# Edits to a nanobody against a carboxymuconolactone decarboxylase family protein

The target is a carboxymuconolactone decarboxylase family protein from Actinomycetes.

Target sequence: MLSTGPDAAPSPLPAHVAAQADELDPHFGEYLRLQSRMRSVSGPGTLTVRERAFATMSVDVHYQTLEESFEVHVRRALGAGATEQDVRAVLRFNAQFGTTRAWRAWKALNALLVTA

Starting nanobody (VHH), numbered sequentially along the chain: QVQLQESGGGLVQPGGSLRLSCAASGSIDGIIVIGWYRQAPGKQREQVATITDEGGTNYADSVKGRFTISRDNAKNTVYLQMNSLKPEDTAVYYCNAFYYVSLEKVSHSWGQGTQVTVSS

All structures and effects described here are computed predictions, unverified by measurement.

Step 1. With N58Y/L103Y engineered into the starting binder, the target is predicted to find it a tighter partner. In CDR2, Y58 keeps the backbone hydrogen bond with target G79 and the packing on G81, while binder Q47 takes over the bond to target L78. In CDR3, Y103 retains target V17 and the backbone bond to Q20, and now reaches L32. The aromatic rings may cover more nonpolar surface, but this step cannot apportion the gain. Both edits carry forward as the current lead.

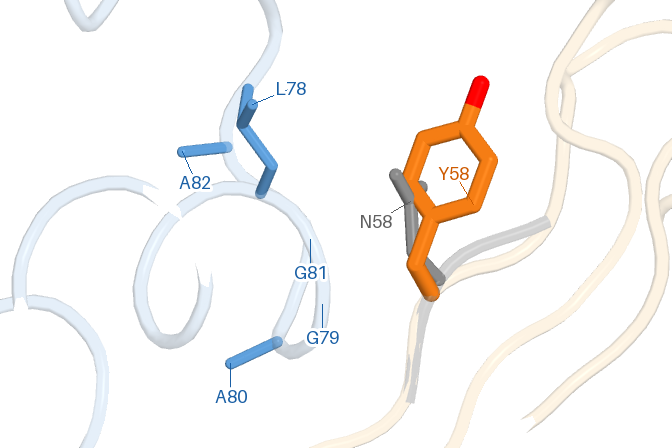
N58Y beside target L78, G79 and G81, with the old side chain gray, the new one orange and target residues blue. Dashes in these pictures mark polar contacts in a single prediction; the discussion ignores those that don't recur across predictions.

Step 2. In the modelled complex, G30V/E54V is roughly affinity-neutral. Binder position 30 only grazes the target with either residue. V54 keeps the packing on target V49 and R76 but cannot form glutamate's salt bridges with R39, R52 and R76, and hydrogen bonds to target A15 and H16 also disappear. The contacts do not explain why these losses cost so little. Neither edit is kept.

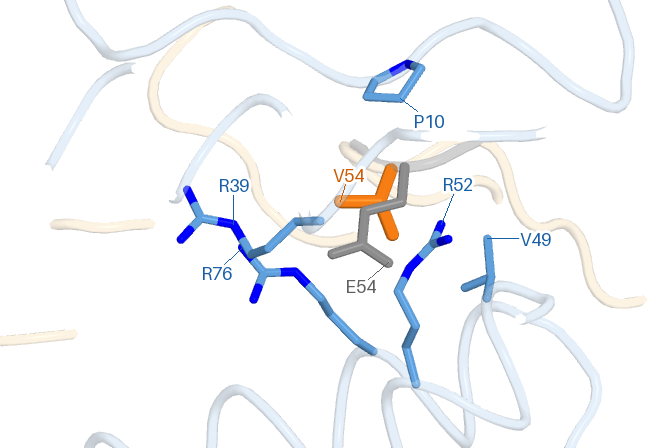
E54V among target R39, V49, R52 and R76.

Step 3. Binding is computed for Y58W, which hurts it. The tryptophan still rests against target G81, but the backbone hydrogen bond with G79 is lost, as are the bond from binder Q47 to target L78 and the packing of binder E54 on target R76. In this setting, the larger ring appears to disturb the close approach of the two backbones. The current lead keeps Y58.

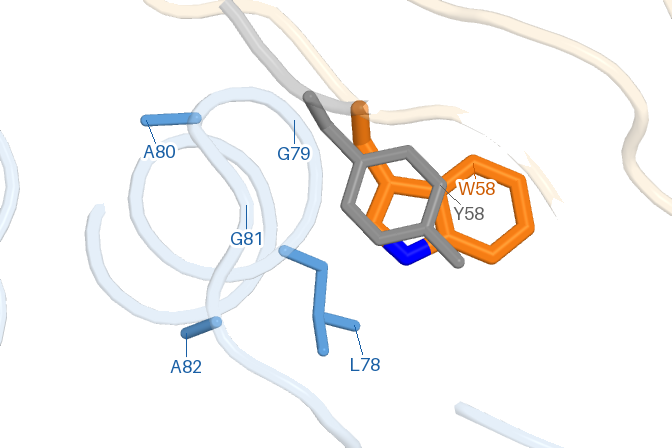
Y58W beside target L78, G79, A80 and G81.

Step 4. F98S/E104D versus the current lead: predicted binding is far weaker. Binder F98 lies against target E71, V72 and R75, whereas binder E104 only brushes target E68. The variant cannot be placed reliably on the target, so its new contacts are unknown. Replacing a well-packed ring with a small polar side chain is the likelier cause, although the edits are not tested separately. Both are discarded.

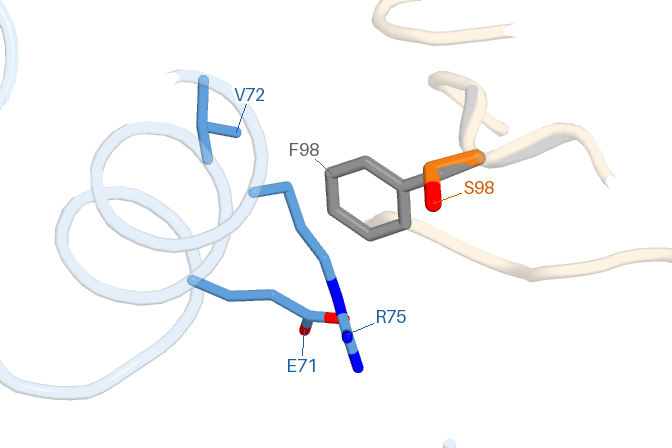
F98S with target E71, V72 and R75.

Step 5. The T52Q edit leaves predicted affinity about the same. Binder T52 sits against target G79 and A80, while the longer glutamine packs on target R76 and hydrogen-bonds to its backbone. The binder shifts, gaining packing on target P12 and losing some at V49 and R75, among other exchanges. These changes plausibly cancel, and the edit is not kept.

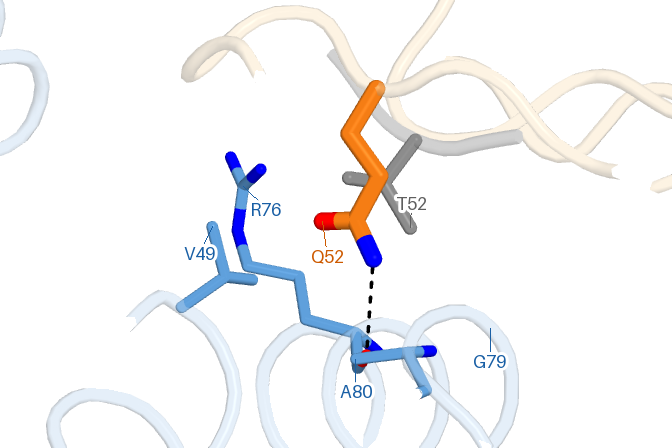
T52Q near target V49, R76, G79 and A80.

Step 6. When H108Q is put into the binder, computed affinity holds. The histidine in CDR3 lies against target R75, which glutamine scarcely reaches. This suggests that the ring's packing adds little to binding. The current lead is unchanged.

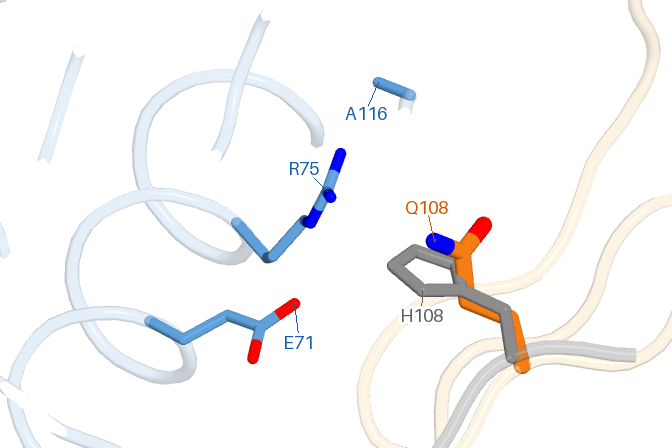
H108Q near target E71, R75 and A116.

Step 7. If the binder carries Y100F/V106T, the target is expected to find it much the same partner. F100 keeps its backbone hydrogen bond to target H16 and its packing on V72, but loses V17. At binder position 106, a marginally engaged valine gives way to a threonine that hydrogen-bonds to target E68. The new bond may offset the lost packing, or both may matter little. Neither edit carries forward.

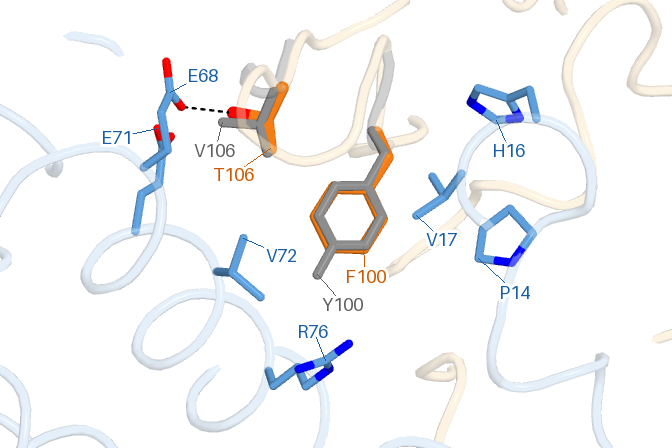
Y100F/V106T with target H16, V17, E68 and V72.

Step 8. For the binder in complex with the target, T52L is predicted to enhance affinity. Leucine keeps threonine's contacts with target G79 and A80 and extends to V49 and R76, probably filling this largely nonpolar patch better. Nearby, binder Q47 gains a hydrogen bond to the backbone of target G79. Binder Y58 moves from target G81 to A80 and gives up its own backbone bond with G79. T52L joins the current lead.

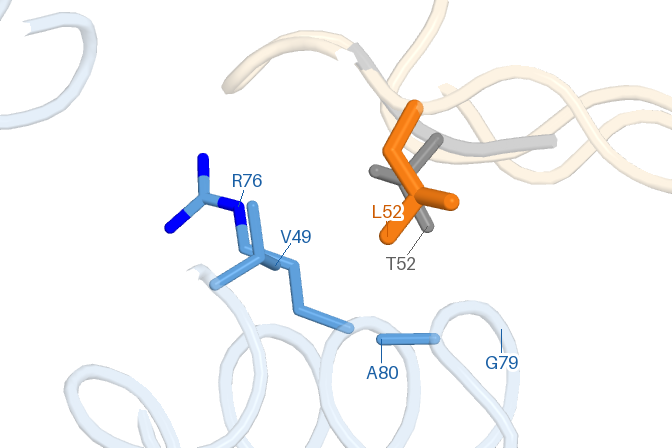
T52L among target V49, R76, G79 and A80.

Step 9. Binding is modelled for D53Q, which hurts it severely. Binder D53 forms a salt bridge with target R76, whereas the neutral glutamine finds no stable contact. The neighbouring binder E54 also loses packing on target R39 and V49, and binder Q47 loses its bond to target G79. A short, negatively charged side chain here seems to anchor CDR2. The current lead keeps D53.

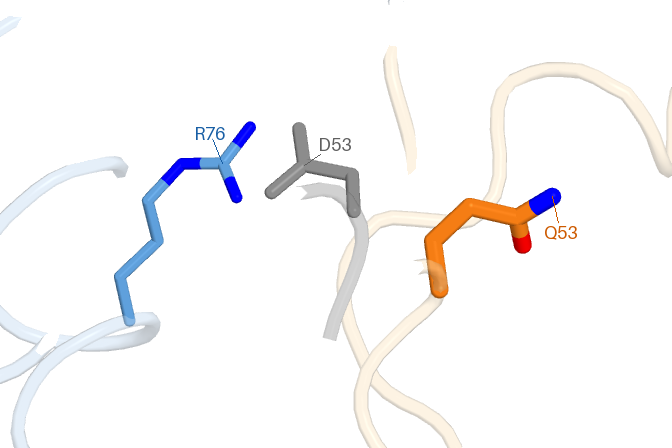
D53Q beside target R76.

Step 10. G56L versus the current lead: about equivalent in predicted binding. The binder glycine makes a backbone hydrogen bond with target P6, which leucine trades for packing on target V49. Meanwhile, binder E54 loses its packing on target V49 and R39, so the leucine may largely replace existing contact. The edit is not kept.

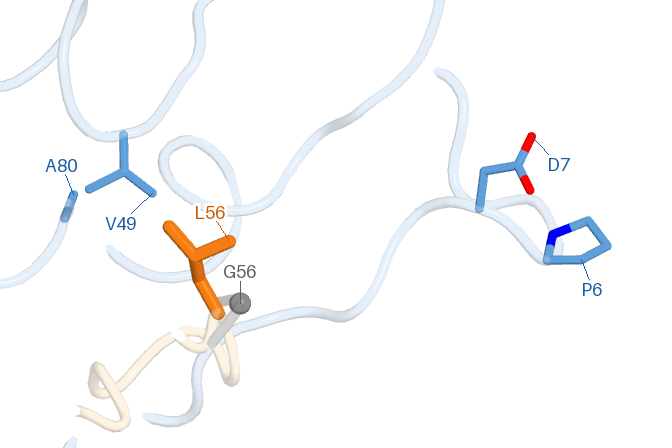
G56L near target P6, D7, V49 and A80.

Step 11. The Y58W edit, now made alongside L52, boosts predicted affinity. Tyrosine touches target A80, while tryptophan spans A80 and G81. Binder G56 gains a backbone hydrogen bond with target A8, although binder L52 loses target R76. The same edit in step 3 breaks a backbone bond with target G79; the current lead already lacks that bond, so the broader ring may now add packing without that cost. W58 carries forward.

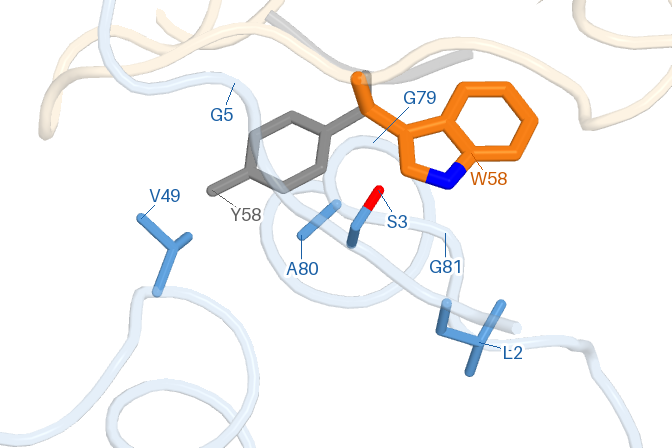
Y58W with target L2, S3, V49, A80 and G81.

Step 12. When S102V enters the binder, predicted affinity falls. The serine lies at the fringe of target H16, V17 and Q20, and valine remains near only H16. Elsewhere, binder L52 regains target R76 and binder T57 gains a backbone bond with target S3, so the contacts do not account for the decline. A branched side chain may suit this part of CDR3 less well. S102 stays.

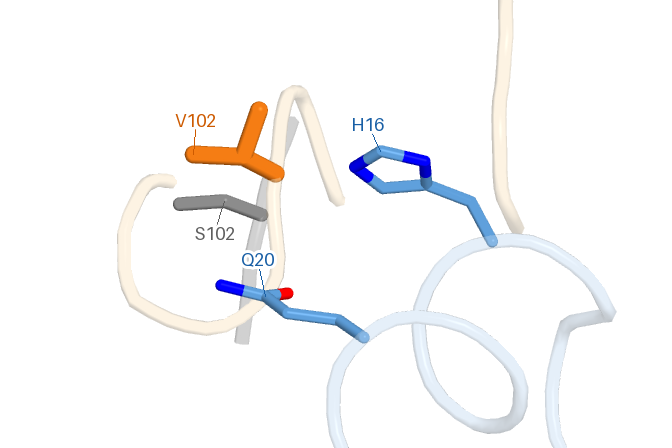
S102V near target H16 and Q20.

Step 13. With Y103A built into the binder, the target is predicted to find it a looser partner. Alanine keeps the backbone hydrogen bond to target Q20 and packs against that residue, but gives up V17 and L32. Binder G56 also loses its bond with target A8, and binder V106 its packing on target E68. A methyl group is probably too small to cover the hydrophobic surface under the tyrosine. The edit is dropped.

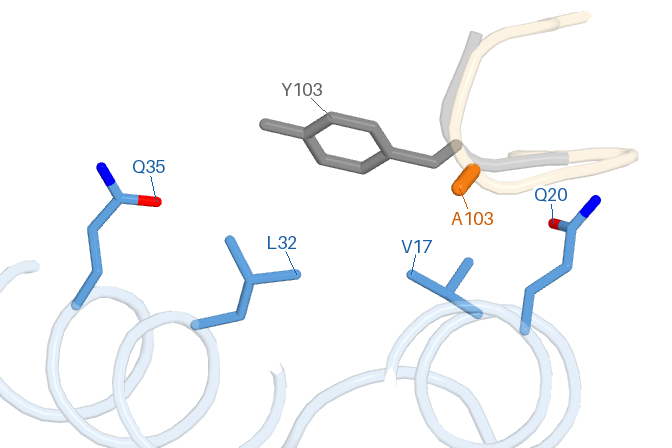
Y103A with target V17, Q20, L32 and Q35.

Step 14. In the computed complex, Y103H is a strongly affinity-reducing change. Histidine preserves the packing on target V17 and the backbone bond to Q20 but misses L32, and the same contacts with target A8 and E68 disappear as in step 13. Size alone cannot explain why it fares worse than alanine. One possibility is that placing a polar ring against nonpolar surface carries an extra cost. The current lead keeps Y103.

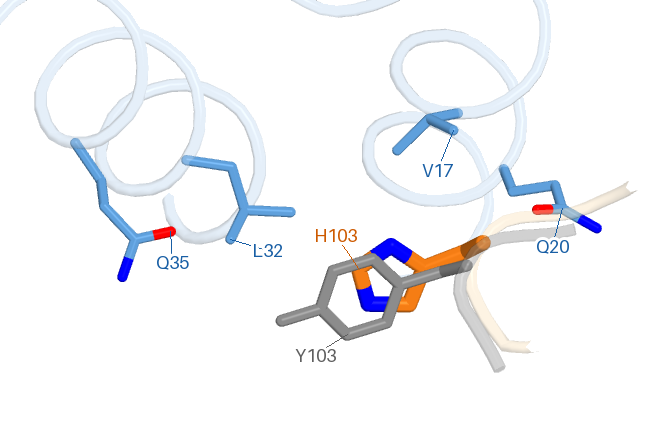
Y103H with target V17, Q20, L32 and Q35.

Step 15. Binding is predicted for I51F/W58Y, which neither clearly helps nor hurts it. F51 packs against target A8, which isoleucine only skims, while Y58 keeps target A80 and loses G81. Binder L52 regains target R76, and binder E104 adds a hydrogen bond to target Q20. Given step 11, these gains may compensate for removing the tryptophan. Neither edit is adopted.

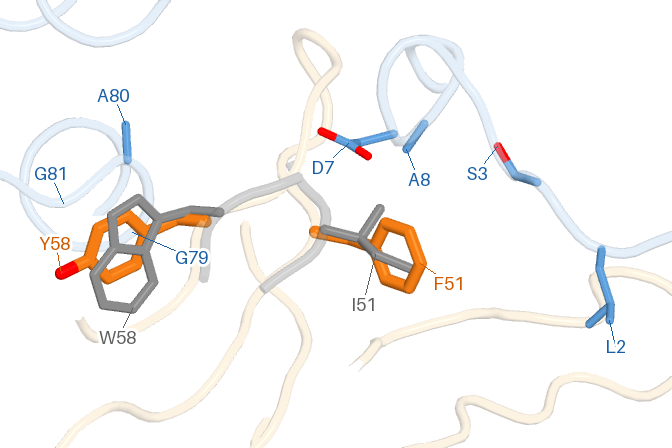
I51F/W58Y near target D7, A8, A80 and G81.

Step 16. I32F/L52F versus the current lead: far weaker in modelled binding. F32 contacts target V72 and R76 as isoleucine does, and F52 adds R76 to leucine's contacts. Despite some new packing nearby, binder D53 and G56 lose their backbone bonds with target S11 and A8, respectively, and binder F98 loses target E71. The added bulk may crowd the interface, though neither edit can be blamed individually. Both are discarded.

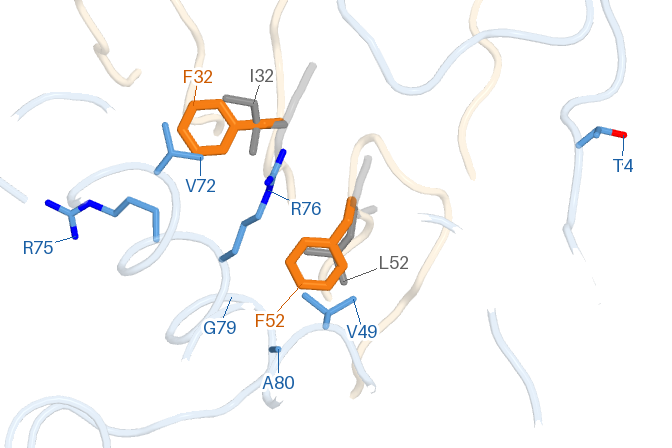
I32F/L52F among target V49, V72, R76, G79 and A80.

Step 17. The I51F edit on its own spares predicted affinity. With binder W58 present, phenylalanine makes only glancing contact with target A8, just as isoleucine does, and the packing seen in step 15 does not form. Binder position 51 appears to tolerate either hydrophobic residue. The current lead keeps I51.

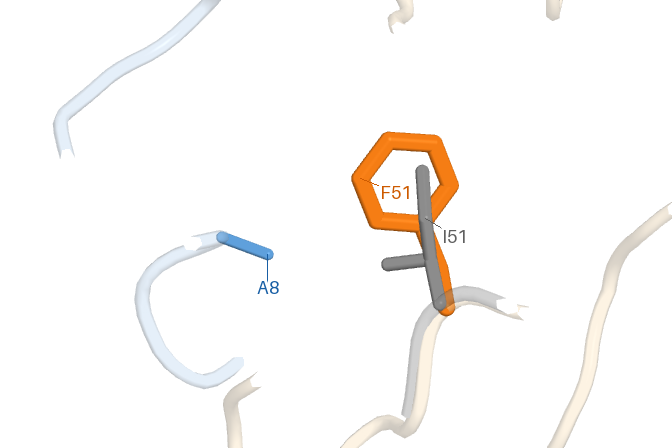
I51F beside target A8.

Step 18. When D29E/G56R is put into the binder, expected affinity falls. In CDR1, D29 hydrogen-bonds to target S11 and packs on P12, while the longer glutamate merely brushes P14. R56 exchanges glycine's backbone bond with target A8 for packing on V49, and binder E54 loses packing on target R76. A looser hold on the target's N-terminal loop may be responsible, as may a positive charge near target R52, but the edits' effects are not separated. Neither is kept.

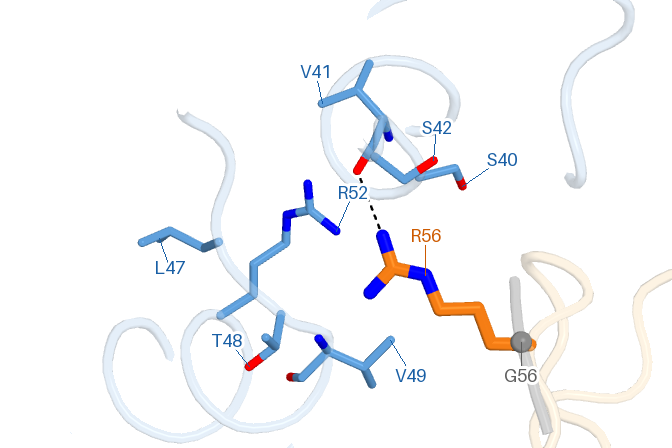
G56R near target S40, T48, V49 and R52.

The best design overall is the lead from step 11, which carries T52L/N58W/L103Y relative to the start. It is predicted to bind far better than the starting nanobody, and its interface is modelled with confidence.

Final sequence: QVQLQESGGGLVQPGGSLRLSCAASGSIDGIIVIGWYRQAPGKQREQVATILDEGGTWYADSVKGRFTISRDNAKNTVYLQMNSLKPEDTAVYYCNAFYYVSYEKVSHSWGQGTQVTVSS

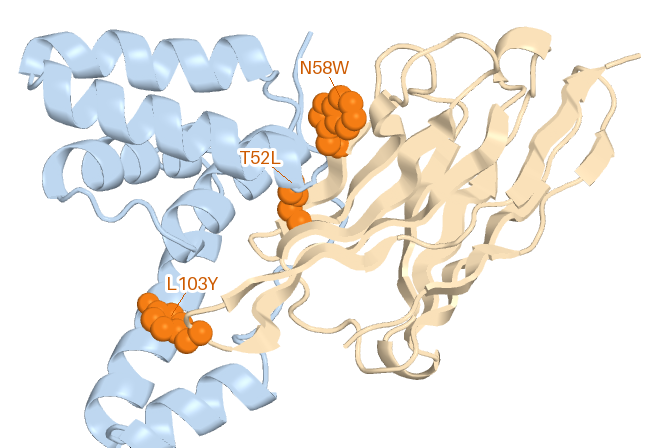
The whole final complex, with the target pale blue, the binder pale orange and the side chains that differ from the start as orange spheres.

The predictions favor a binder that combines fitted hydrophobic packing with an acidic anchor. In CDR2, that means aspartate at position 53 to pair with target R76, and leucine at 52 to cover target V49, G79 and A80. Tryptophan at binder position 58, over target A80 and G81, is favored over tyrosine only once L52 is present. Binder E54 forms salt bridges with target R39, R52 and R76, yet appears more replaceable than D53.

In CDR3, the predictions favor tyrosine at position 103, spanning target V17 and L32, and probably phenylalanine at 98, against target E71, V72 and R75. Around these, binder I32 packs on target V72 and R76, and binder D29, D53, G56, T57 and R71 hydrogen-bond to the target's N-terminal loop. Binder positions 51, 100, 106 and 108 accept the substitutions tried without a clear gain.

The changes to avoid, by these predictions, are glutamine at binder position 53, valine at 102, and alanine or histidine at 103. The pairs F98S/E104D, I32F/L52F and D29E/G56R are also disfavored. Extra bulk appears to help only where it fits its neighbours, and new packing alone does not ensure better predicted binding.